# Designing a minibinder for a beta-hydroxyacyl-ACP dehydratase

The starting design is a 79-residue minibinder that finds no reliable placement on its target, a beta-hydroxyacyl-ACP dehydratase from unclassified Bdellovibrionales. Every structure and binding effect here comes from computation, not laboratory testing.

Target sequence: MLWYLLDRITECDPGKTITATKCFTRSEEIFQHHFINYPIVPGVLQIEMIAQAGGKCIKIYNENLAPALASVKNAKFYHSIFPGDKCEIKAEITQLTSQYARCSGIITVDGEKKSSAEILYSFLDPKITAKLVQDEIVKEWKEKQGI

Starting design: HSSEALRGLEVEVKDGELTLSFEAPEDYDEYMRRLFYAEILIWEAPGKATEEEAREAVRLLREGRNDEFDRLVDRVFSR

Predicted complex (target, then binder):
Amino acid sequence: MLWYLLDRITECDPGKTITATKCFTRSEEIFQHHFINYPIVPGVLQIEMIAQAGGKCIKIYNENLAPALASVKNAKFYHSIFPGDKCEIKAEITQLTSQYARCSGIITVDGEKKSSAEILYSFLDPKITAKLVQDEIVKEWKEKQGI
Amino acid sequence: HSSEALRGLEVEVKDGELTLSFEAPEDYDEYMRRLFYAEILIWEAPGKATEEEAREAVRLLREGRNDEFDRLVDRVFSR
């Protein structure tokens, strides 16, 4: 089961770069299983955090695109992320075509790099995406920007 | 050490640093859930999962043998 893994967008140059934040707390369910006496944020969730950030950057650029993670390359985990950490997720869209997109992303806490990954996106059928719930994080960003 | 690379999931642990690469299948949400457990098995060598169990989990995931993967995970976490 995937969680809602970004709390807010702090900066966005649509289709090019995005910065978002996520705070983790001790009481979150993920720490009940990974690990009871050593709670850390799993690397797979960090990959999904980067993927969600890049996907939102693309979606803000063109709401008719529906980015879906197609592959991950070189996801690396340098240091653990703990409860109480405020993560900053930065993603750069390195390629954006009509058929696919790529991003390169990192997660930092207090300026220290925790993880990085390269994400390849494919685009879903627009008919499928017409049933998706509106992205509240993107909506909040657009409202703050007056768009 | 096998010379034949399996398409999809690549896992490397070097100097305590994990590197992952993978291609997302159609059942992405369930794949990511399984990959989460595979990551746990990779790091749980003392007292929980053996190295052989971690390697088997990665192999089962690469080969799409999801029922066998789920049974392995259940076995490890039930003891």
């Amino acid at each position: 089961m995937l969680w809602y893994l970004l709390d807010r967008i702090t900066e966005c140059d649509p289709g090019k770069t995005i910065t978002a934040t996520k705070c983790f707390t001790r009481s979150e369910e993920i720490f009940q299983h990974h690990f009871i006496n050593y709670p850390i944020v799993p690397g797979v969730l960090q990959i999904e955090m980067i993927a969600q950030a890049g996907g939102k950057c693309i979606k803000i650029y063109n709401e008719n695109l529906a980015p879906a993670l197609a592959s991950v390359k070189n996801a690396k985990f340098y240091h653990s992320i703990f409860p109480g950490d405020k993560c900053e997720i930065k993603a750069e869209i390195t390629q954006l075509t009509s058929q696919y997109a790529r991003c390169s992303g990192i997660i930092t806490v207090d300026g220290e790099k925790k993880s990085s990954a390269e994400i390849l996106y494919s685009f879903l059928d627009p008919k499928i995406t017409a049933k998706l719930v509106q992205d509240e994080i993107v909506k909040e960003w657009k409202e703050k920007q007056g768009i | 050490h096998s010379s034949e690379a399996l398409r999809g999931l690549e896992v490397e642990v070097k100097d305590g640093e994990l590197t992952l690469s993978f291609e997302a299948p159609e059942d992405y949400d369930e794949y990511m859930r399984r990959l989460f457990y595979a990551e746990i098995l990779i790091w749980e060598a003392p007292g929980k999962a053996t190295e052989e169990e971690a390697r088997e989990a990665v192999r089962l995931l690469r080969e799409g043998r999801n029922d066998e993967f789920d049974r392995l995970v259940d076995r490890v976490f039930s003891r």

Each variant is built on and compared with the template, the best design so far. Residues are the binder's unless marked as the target's.

## 1. F36M, I40M

Both positions lie in the first helix, with no defined contacts. Do these replacements raise predicted binding?

Result: They do, greatly, and this becomes the template. M36 packs against target W3, P42, V44 and L45, and M40 against target F35 and Y38. Flexible methionines may fit this hydrophobic surface better, though neither is tested alone.

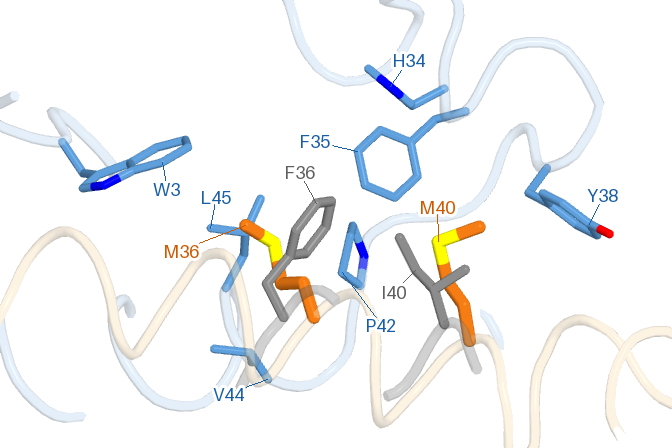
F36M and I40M by target W3, H34, F35, Y38, P42, V44 and L45, with old side chains gray, new ones orange and the target blue. These views use one predicted model apiece and draw its polar contacts as dashes; the text goes by what most predictions agree on, which may be fewer bonds.

## 2. L20T, E23Q, Y28F

In the second strand, L20 pairs with the backbone of target N74 and A75 and touches target F77; E23 grazes target A70 and S71. Helical Y28 hydrogen-bonds to target E48 and touches target L69. Is predicted binding increased, decreased or unchanged?

Result: Sharply decreased. No reliable placement remains, perhaps because threonine offers less hydrophobic surface and phenylalanine lacks the bonding hydroxyl.

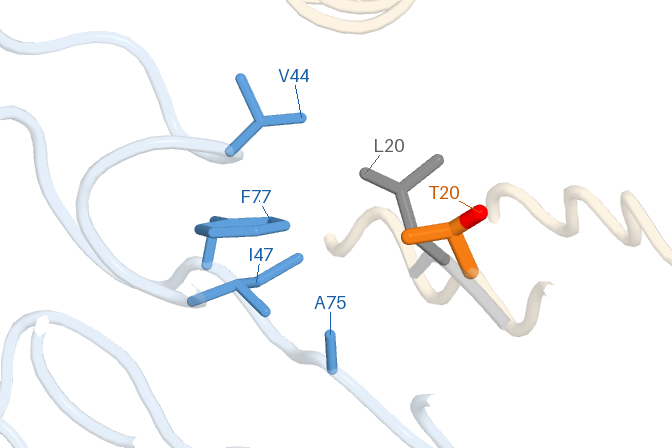
L20T near target V44, I47, A75 and F77.

## 3. Y37N, E39R

In the first helix, Y37 touches and hydrogen-bonds to target H34. E39 contacts target P42 and G43 and hydrogen-bonds to the backbone of target G43 and V44. Is this variant predicted to strengthen or weaken binding?

Result: Predicted to weaken it greatly. Docking becomes uncertain. Asparagine may be too short, or arginine unsuited to backbone amides that accommodate glutamate.

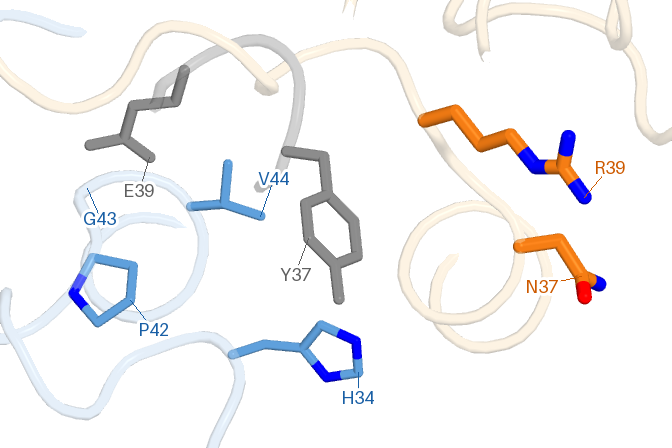
Y37N and E39R, overlaid on the earlier pose, near target H34, P42, G43 and V44.

## 4. L18I, A54V

Strand residue L18 meets target F77 through backbone bonding and packing; A54, in the second helix, has no lasting contact. Do these replacements make the predicted binder less effective?

Result: Yes, much less. I18 only brushes target A75, K76 and F77, and V54 stays clear. F22 gains target I47, but M32 loses target E48. Branching near the backbone may disturb strand pairing.

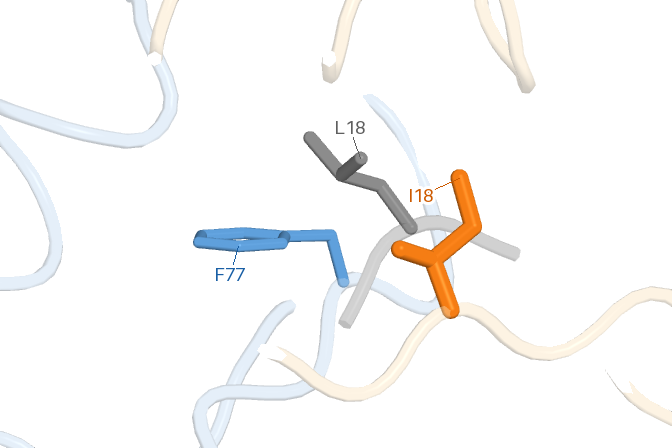
L18I beside target F77.

## 5. L18V, S21M, D29L

L18 rests on target F77. S21 and helical D29 hydrogen-bond to the backbones of target N74 and M1, respectively. Is the prediction better, worse or a tie?

Result: Far worse. V18 keeps leucine's contacts, so branching alone need not break the pairing. M21 skims target V72 and K73, L29 touches target M1, and L20 loses its bond to target N74. Removing two polar anchors may be the cost.

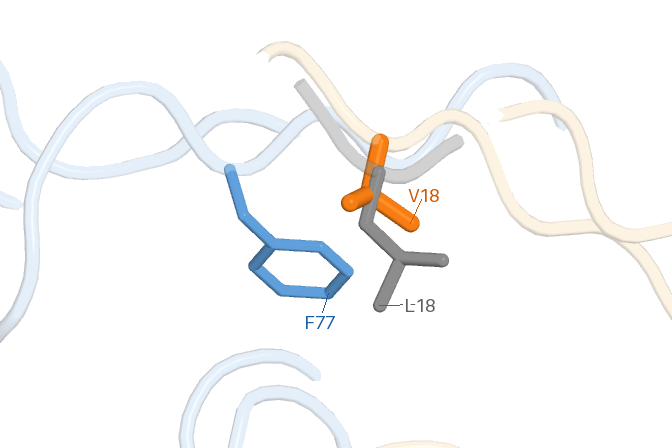
L18V beside target F77.

## 6. L6F, E30G

Neither loop residue L6 nor helical E30 steadily touches the target. How is the computed favourability of binding affected?

Result: It goes up, giving a new template. Neither new residue makes steady contact. M32 gains target W3 and R33 gains target H34, but Y28 loses its bond to target E48, and D29 approaches that like charge. The contacts offer no clear explanation.

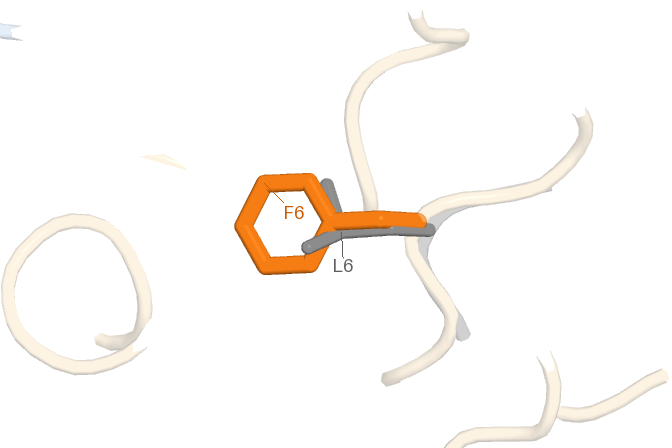
L6F, with no target residue close enough to draw.

## 7. L20A, E23Y

L20 packs against target F77 from the paired strand, while E23 grazes target A70 and S71. Do these replacements raise predicted binding?

Result: They don't; they lower it steeply, leaving no dependable pose. Like threonine, alanine may leave hydrophobic space unfilled, although position 23 changes both times.

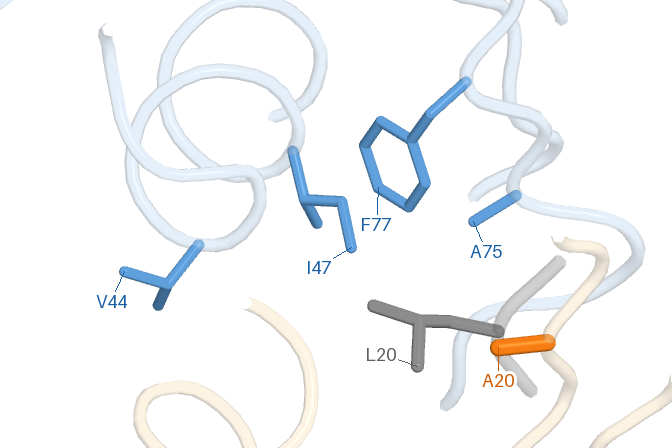
L20A near target V44, I47, A75 and F77.

## 8. V11M, I42V, P46E

V11 in the first strand, I42 in the first helix and P46 in the following loop all lack steady target contacts. Is predicted binding increased, decreased or unchanged?

Result: Greatly decreased. The binder no longer docks convincingly. Any effect is presumably indirect, perhaps through losing proline's restraint on the loop.

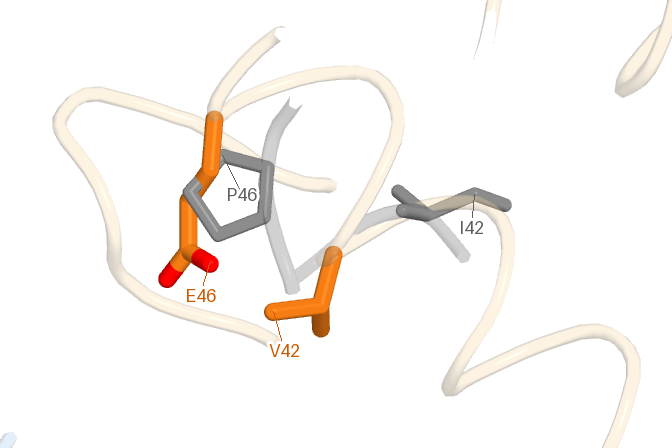
I42V and P46E, overlaid on the earlier pose, with no target residue nearby.

## 9. E26P, R33F, P46E

Helical R33 lies against target H34; loop residues E26 and P46 make no lasting contact. Is this variant predicted to strengthen or weaken binding?

Result: Predicted to weaken it severely. Placement is unreliable. Moving a proline between loops may alter the fold, and phenylalanine may suit target H34 poorly.

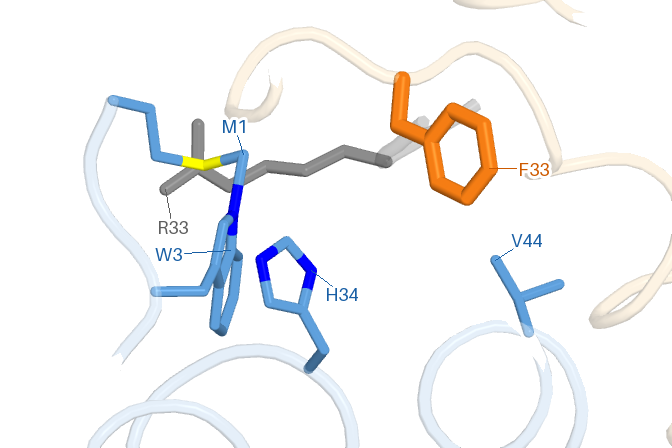
R33F, overlaid on the earlier pose, near target M1, W3, H34 and V44.

## 10. P46E, E53D

Neither P46 nor E53, in the second helix, holds onto the target. Do these replacements make the predicted binder less effective?

Result: Yes, far less. No trustworthy pose emerges. Lost direct contacts cannot explain this, and suspicion grows around P46E.

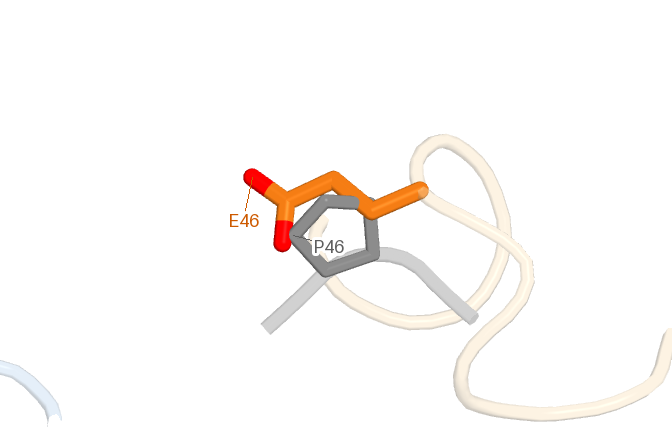
P46E, overlaid on the earlier pose, with no target residue nearby.

## 11. E26P, P46E

Both loop positions lack steady target contacts. Is the prediction better, worse or a tie?

Result: Far worse. Neither new residue engages the target, yet the binder sits differently, suggesting that loop shape helps position the interface.

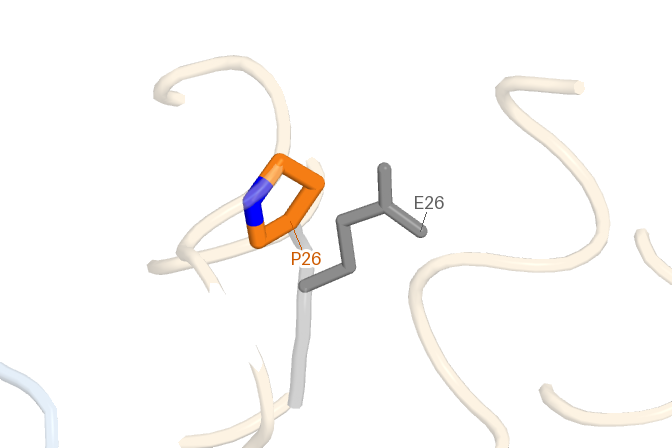
E26P, with no target residue close enough to draw.

## 12. S21Y, W43Y

S21 bonds to the backbone of target N74, and helical W43 packs against target F77. How is the computed favourability of binding affected?

Result: It goes down sharply. Y21 touches target K73 and N74 and hydrogen-bonds to the latter, but Y43 has no steady contact. Tyrosine's smaller ring may fall short of target F77.

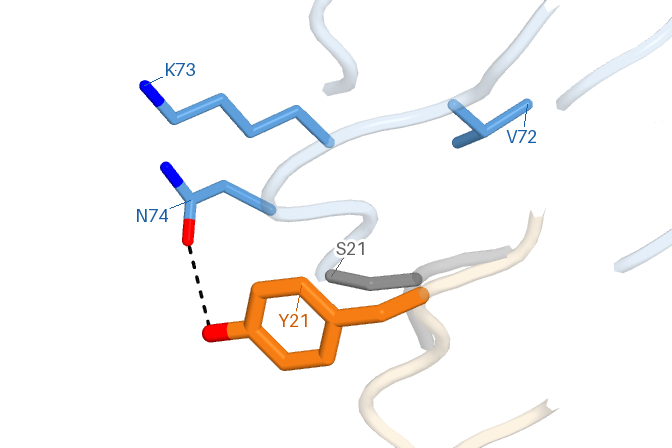
S21Y near target V72, K73 and N74.

## 13. R33F, P46E, E53D

Of these three, only R33 steadily touches the target, at H34. Do the replacements raise predicted binding?

Result: They don't; they lower it. None of the new residues holds a contact. E39, W43 and A45 lose packing on target G43, F77 and Y38, respectively, suggesting a shifted helix end.

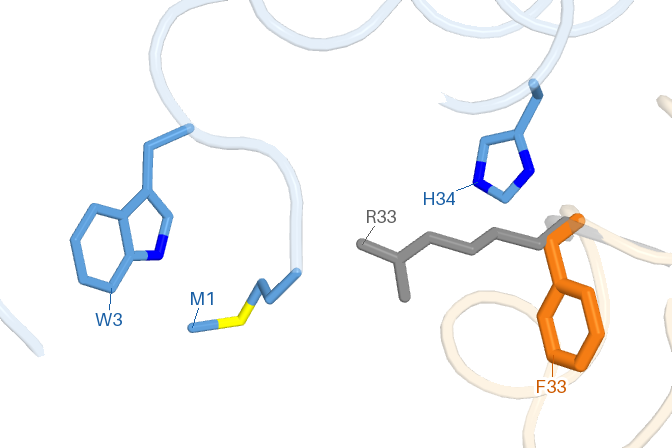
R33F near target M1, W3 and H34.

## 14. R33F, P46E

R33 again starts against target H34, with P46 making no steady contact. Is predicted binding increased, decreased or unchanged?

Result: Strongly decreased. Neither new residue engages the target; Y37 loses its bond to target H34, M32 leaves target W3, and A45 leaves target Y38. Adding E53D in variant 13 apparently softens the loss, for unclear reasons.

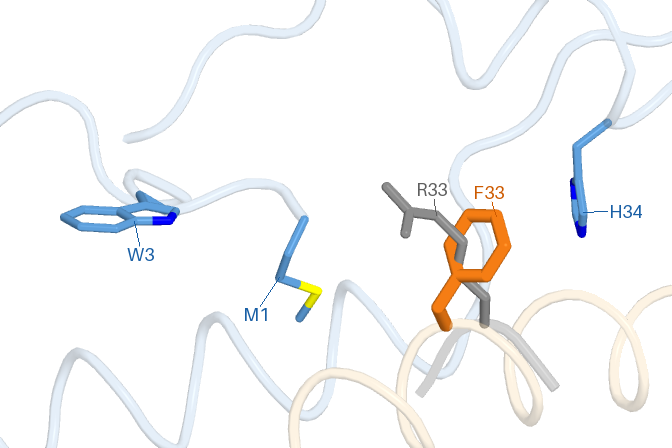
R33F beside target M1, W3 and H34.

## 15. V11M, E39M, E44Q

V11 has no steady contact. E39 bonds to the backbone of target G43 and V44, and helical E44 touches target I40. Is this variant predicted to strengthen or weaken binding?

Result: Predicted to strengthen it, making it the template. M39 packs against target G43, V44 and F77. Q44 touches target P42 and hydrogen-bonds to the backbone of target V41 and G43. M11 stays clear. Neutral side chains may avoid the cost of burying charge, though their contributions are not separated.

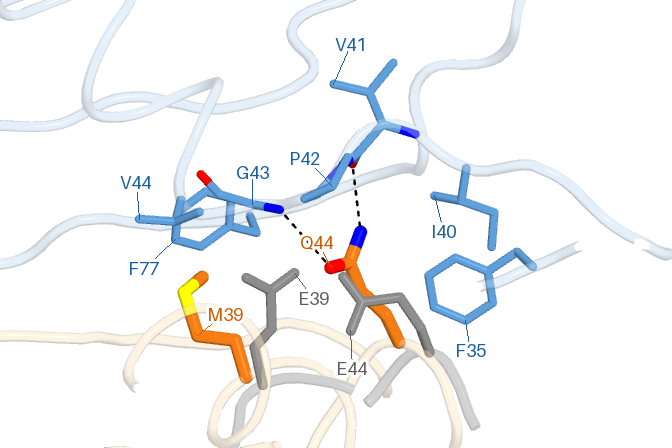
E39M and E44Q near target F35, I40, V41, P42, G43, V44 and F77.

## 16. A24R, Y28I, L35F

Loop residue A24 touches target L69 and A70, pairing with the latter's backbone. Y28 bonds to target E48 again in this template, and helical L35 touches target V44. Do these replacements make the predicted binder less effective?

Result: Yes, much less. Reliable docking disappears. Arginine and phenylalanine may crowd the interface, while isoleucine cannot supply tyrosine's hydrogen bond.

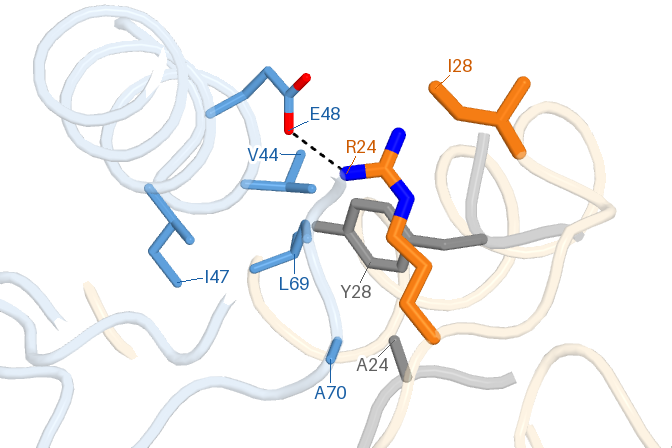
A24R and Y28I near target V44, I47, E48, L69 and A70.

## 17. S21I, R33E, M40I

S21 bonds to the backbone of target N74, R33 now only grazes target M1 and H34, and M40 touches target F35. Is the prediction better, worse or a tie?

Result: Worse. I40 keeps target F35, and E33 brushes target H34. I21 packs against target K73, but serine's bond and L20's bond to target N74 disappear, plausibly loosening the strand.

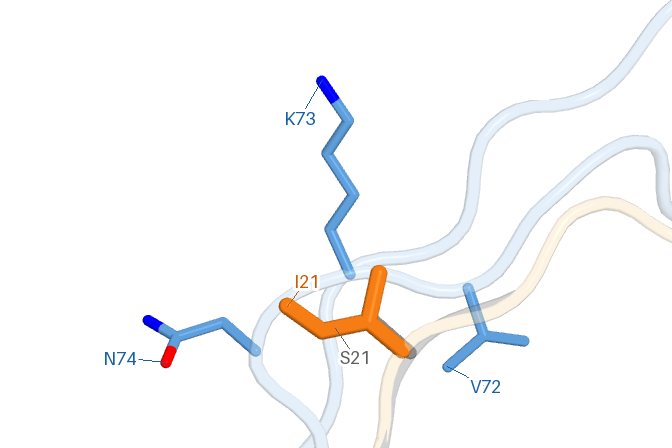
S21I near target V72, K73 and N74.

## 18. G16H, E23Q

Loop residue G16 grazes target F77, and E23 grazes target A70 and S71. How is the computed favourability of binding affected?

Result: It goes down. H16 skims target F77 and Y78, Q23 packs against target S71, and Q44 gains target I40. These gains do not explain the decline; the loop may need glycine's flexibility.

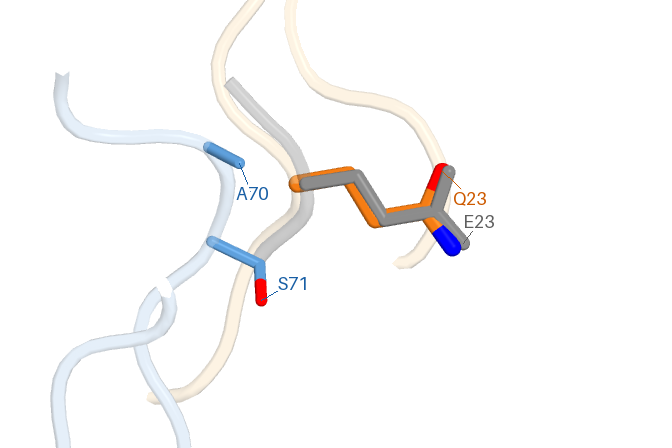
E23Q near target A70 and S71.

## The final design and what the target wants

Variant 15 is best overall, carrying L6F, V11M, E30G, F36M, E39M, I40M and E44Q. It has a confidently modelled interface and far better predicted binding than the start.

Final sequence: HSSEAFRGLEMEVKDGELTLSFEAPEDYDGYMRRLMYAMMLIWQAPGKATEEEAREAVRLLREGRNDEFDRLVDRVFSR

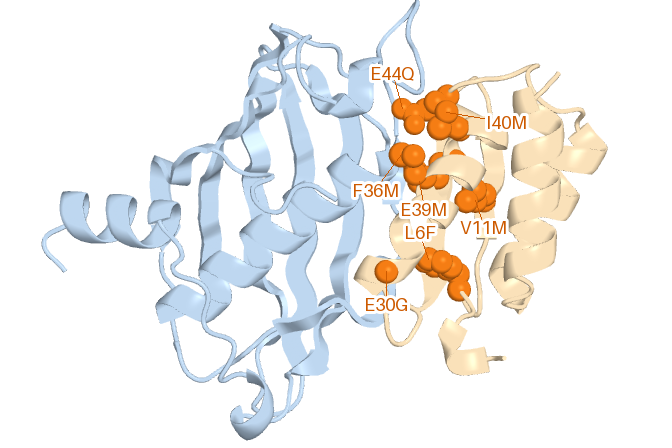
The final complex, with the target pale blue, the binder pale orange and side chains differing from the start as orange spheres.

The predictions favor a strand paired with the target's backbone: L18 with target F77, L20 with target N74 and A75, F22 with target V72, and the adjoining A24 with target A70. They favor leucine at 18 and 20, a small hydrogen-bonding serine at 21, and alanine at 24.

Alongside, they favor a largely hydrophobic helix face. M32, L35, M36 and M39 gather around target V44, Y37 meets target H34, M40 meets target F35, and W43 reaches target F77. Y28 supplies a hydroxyl for target E48, and Q44 a neutral amide for the backbone of target V41 and G43.

The predictions discourage shrinking L20 or W43, enlarging S21 or A24, placing arginine at 39, and replacing P46 with glutamate, which accompanies a loss every time. Because every variant combines replacements, these preferences remain inferences.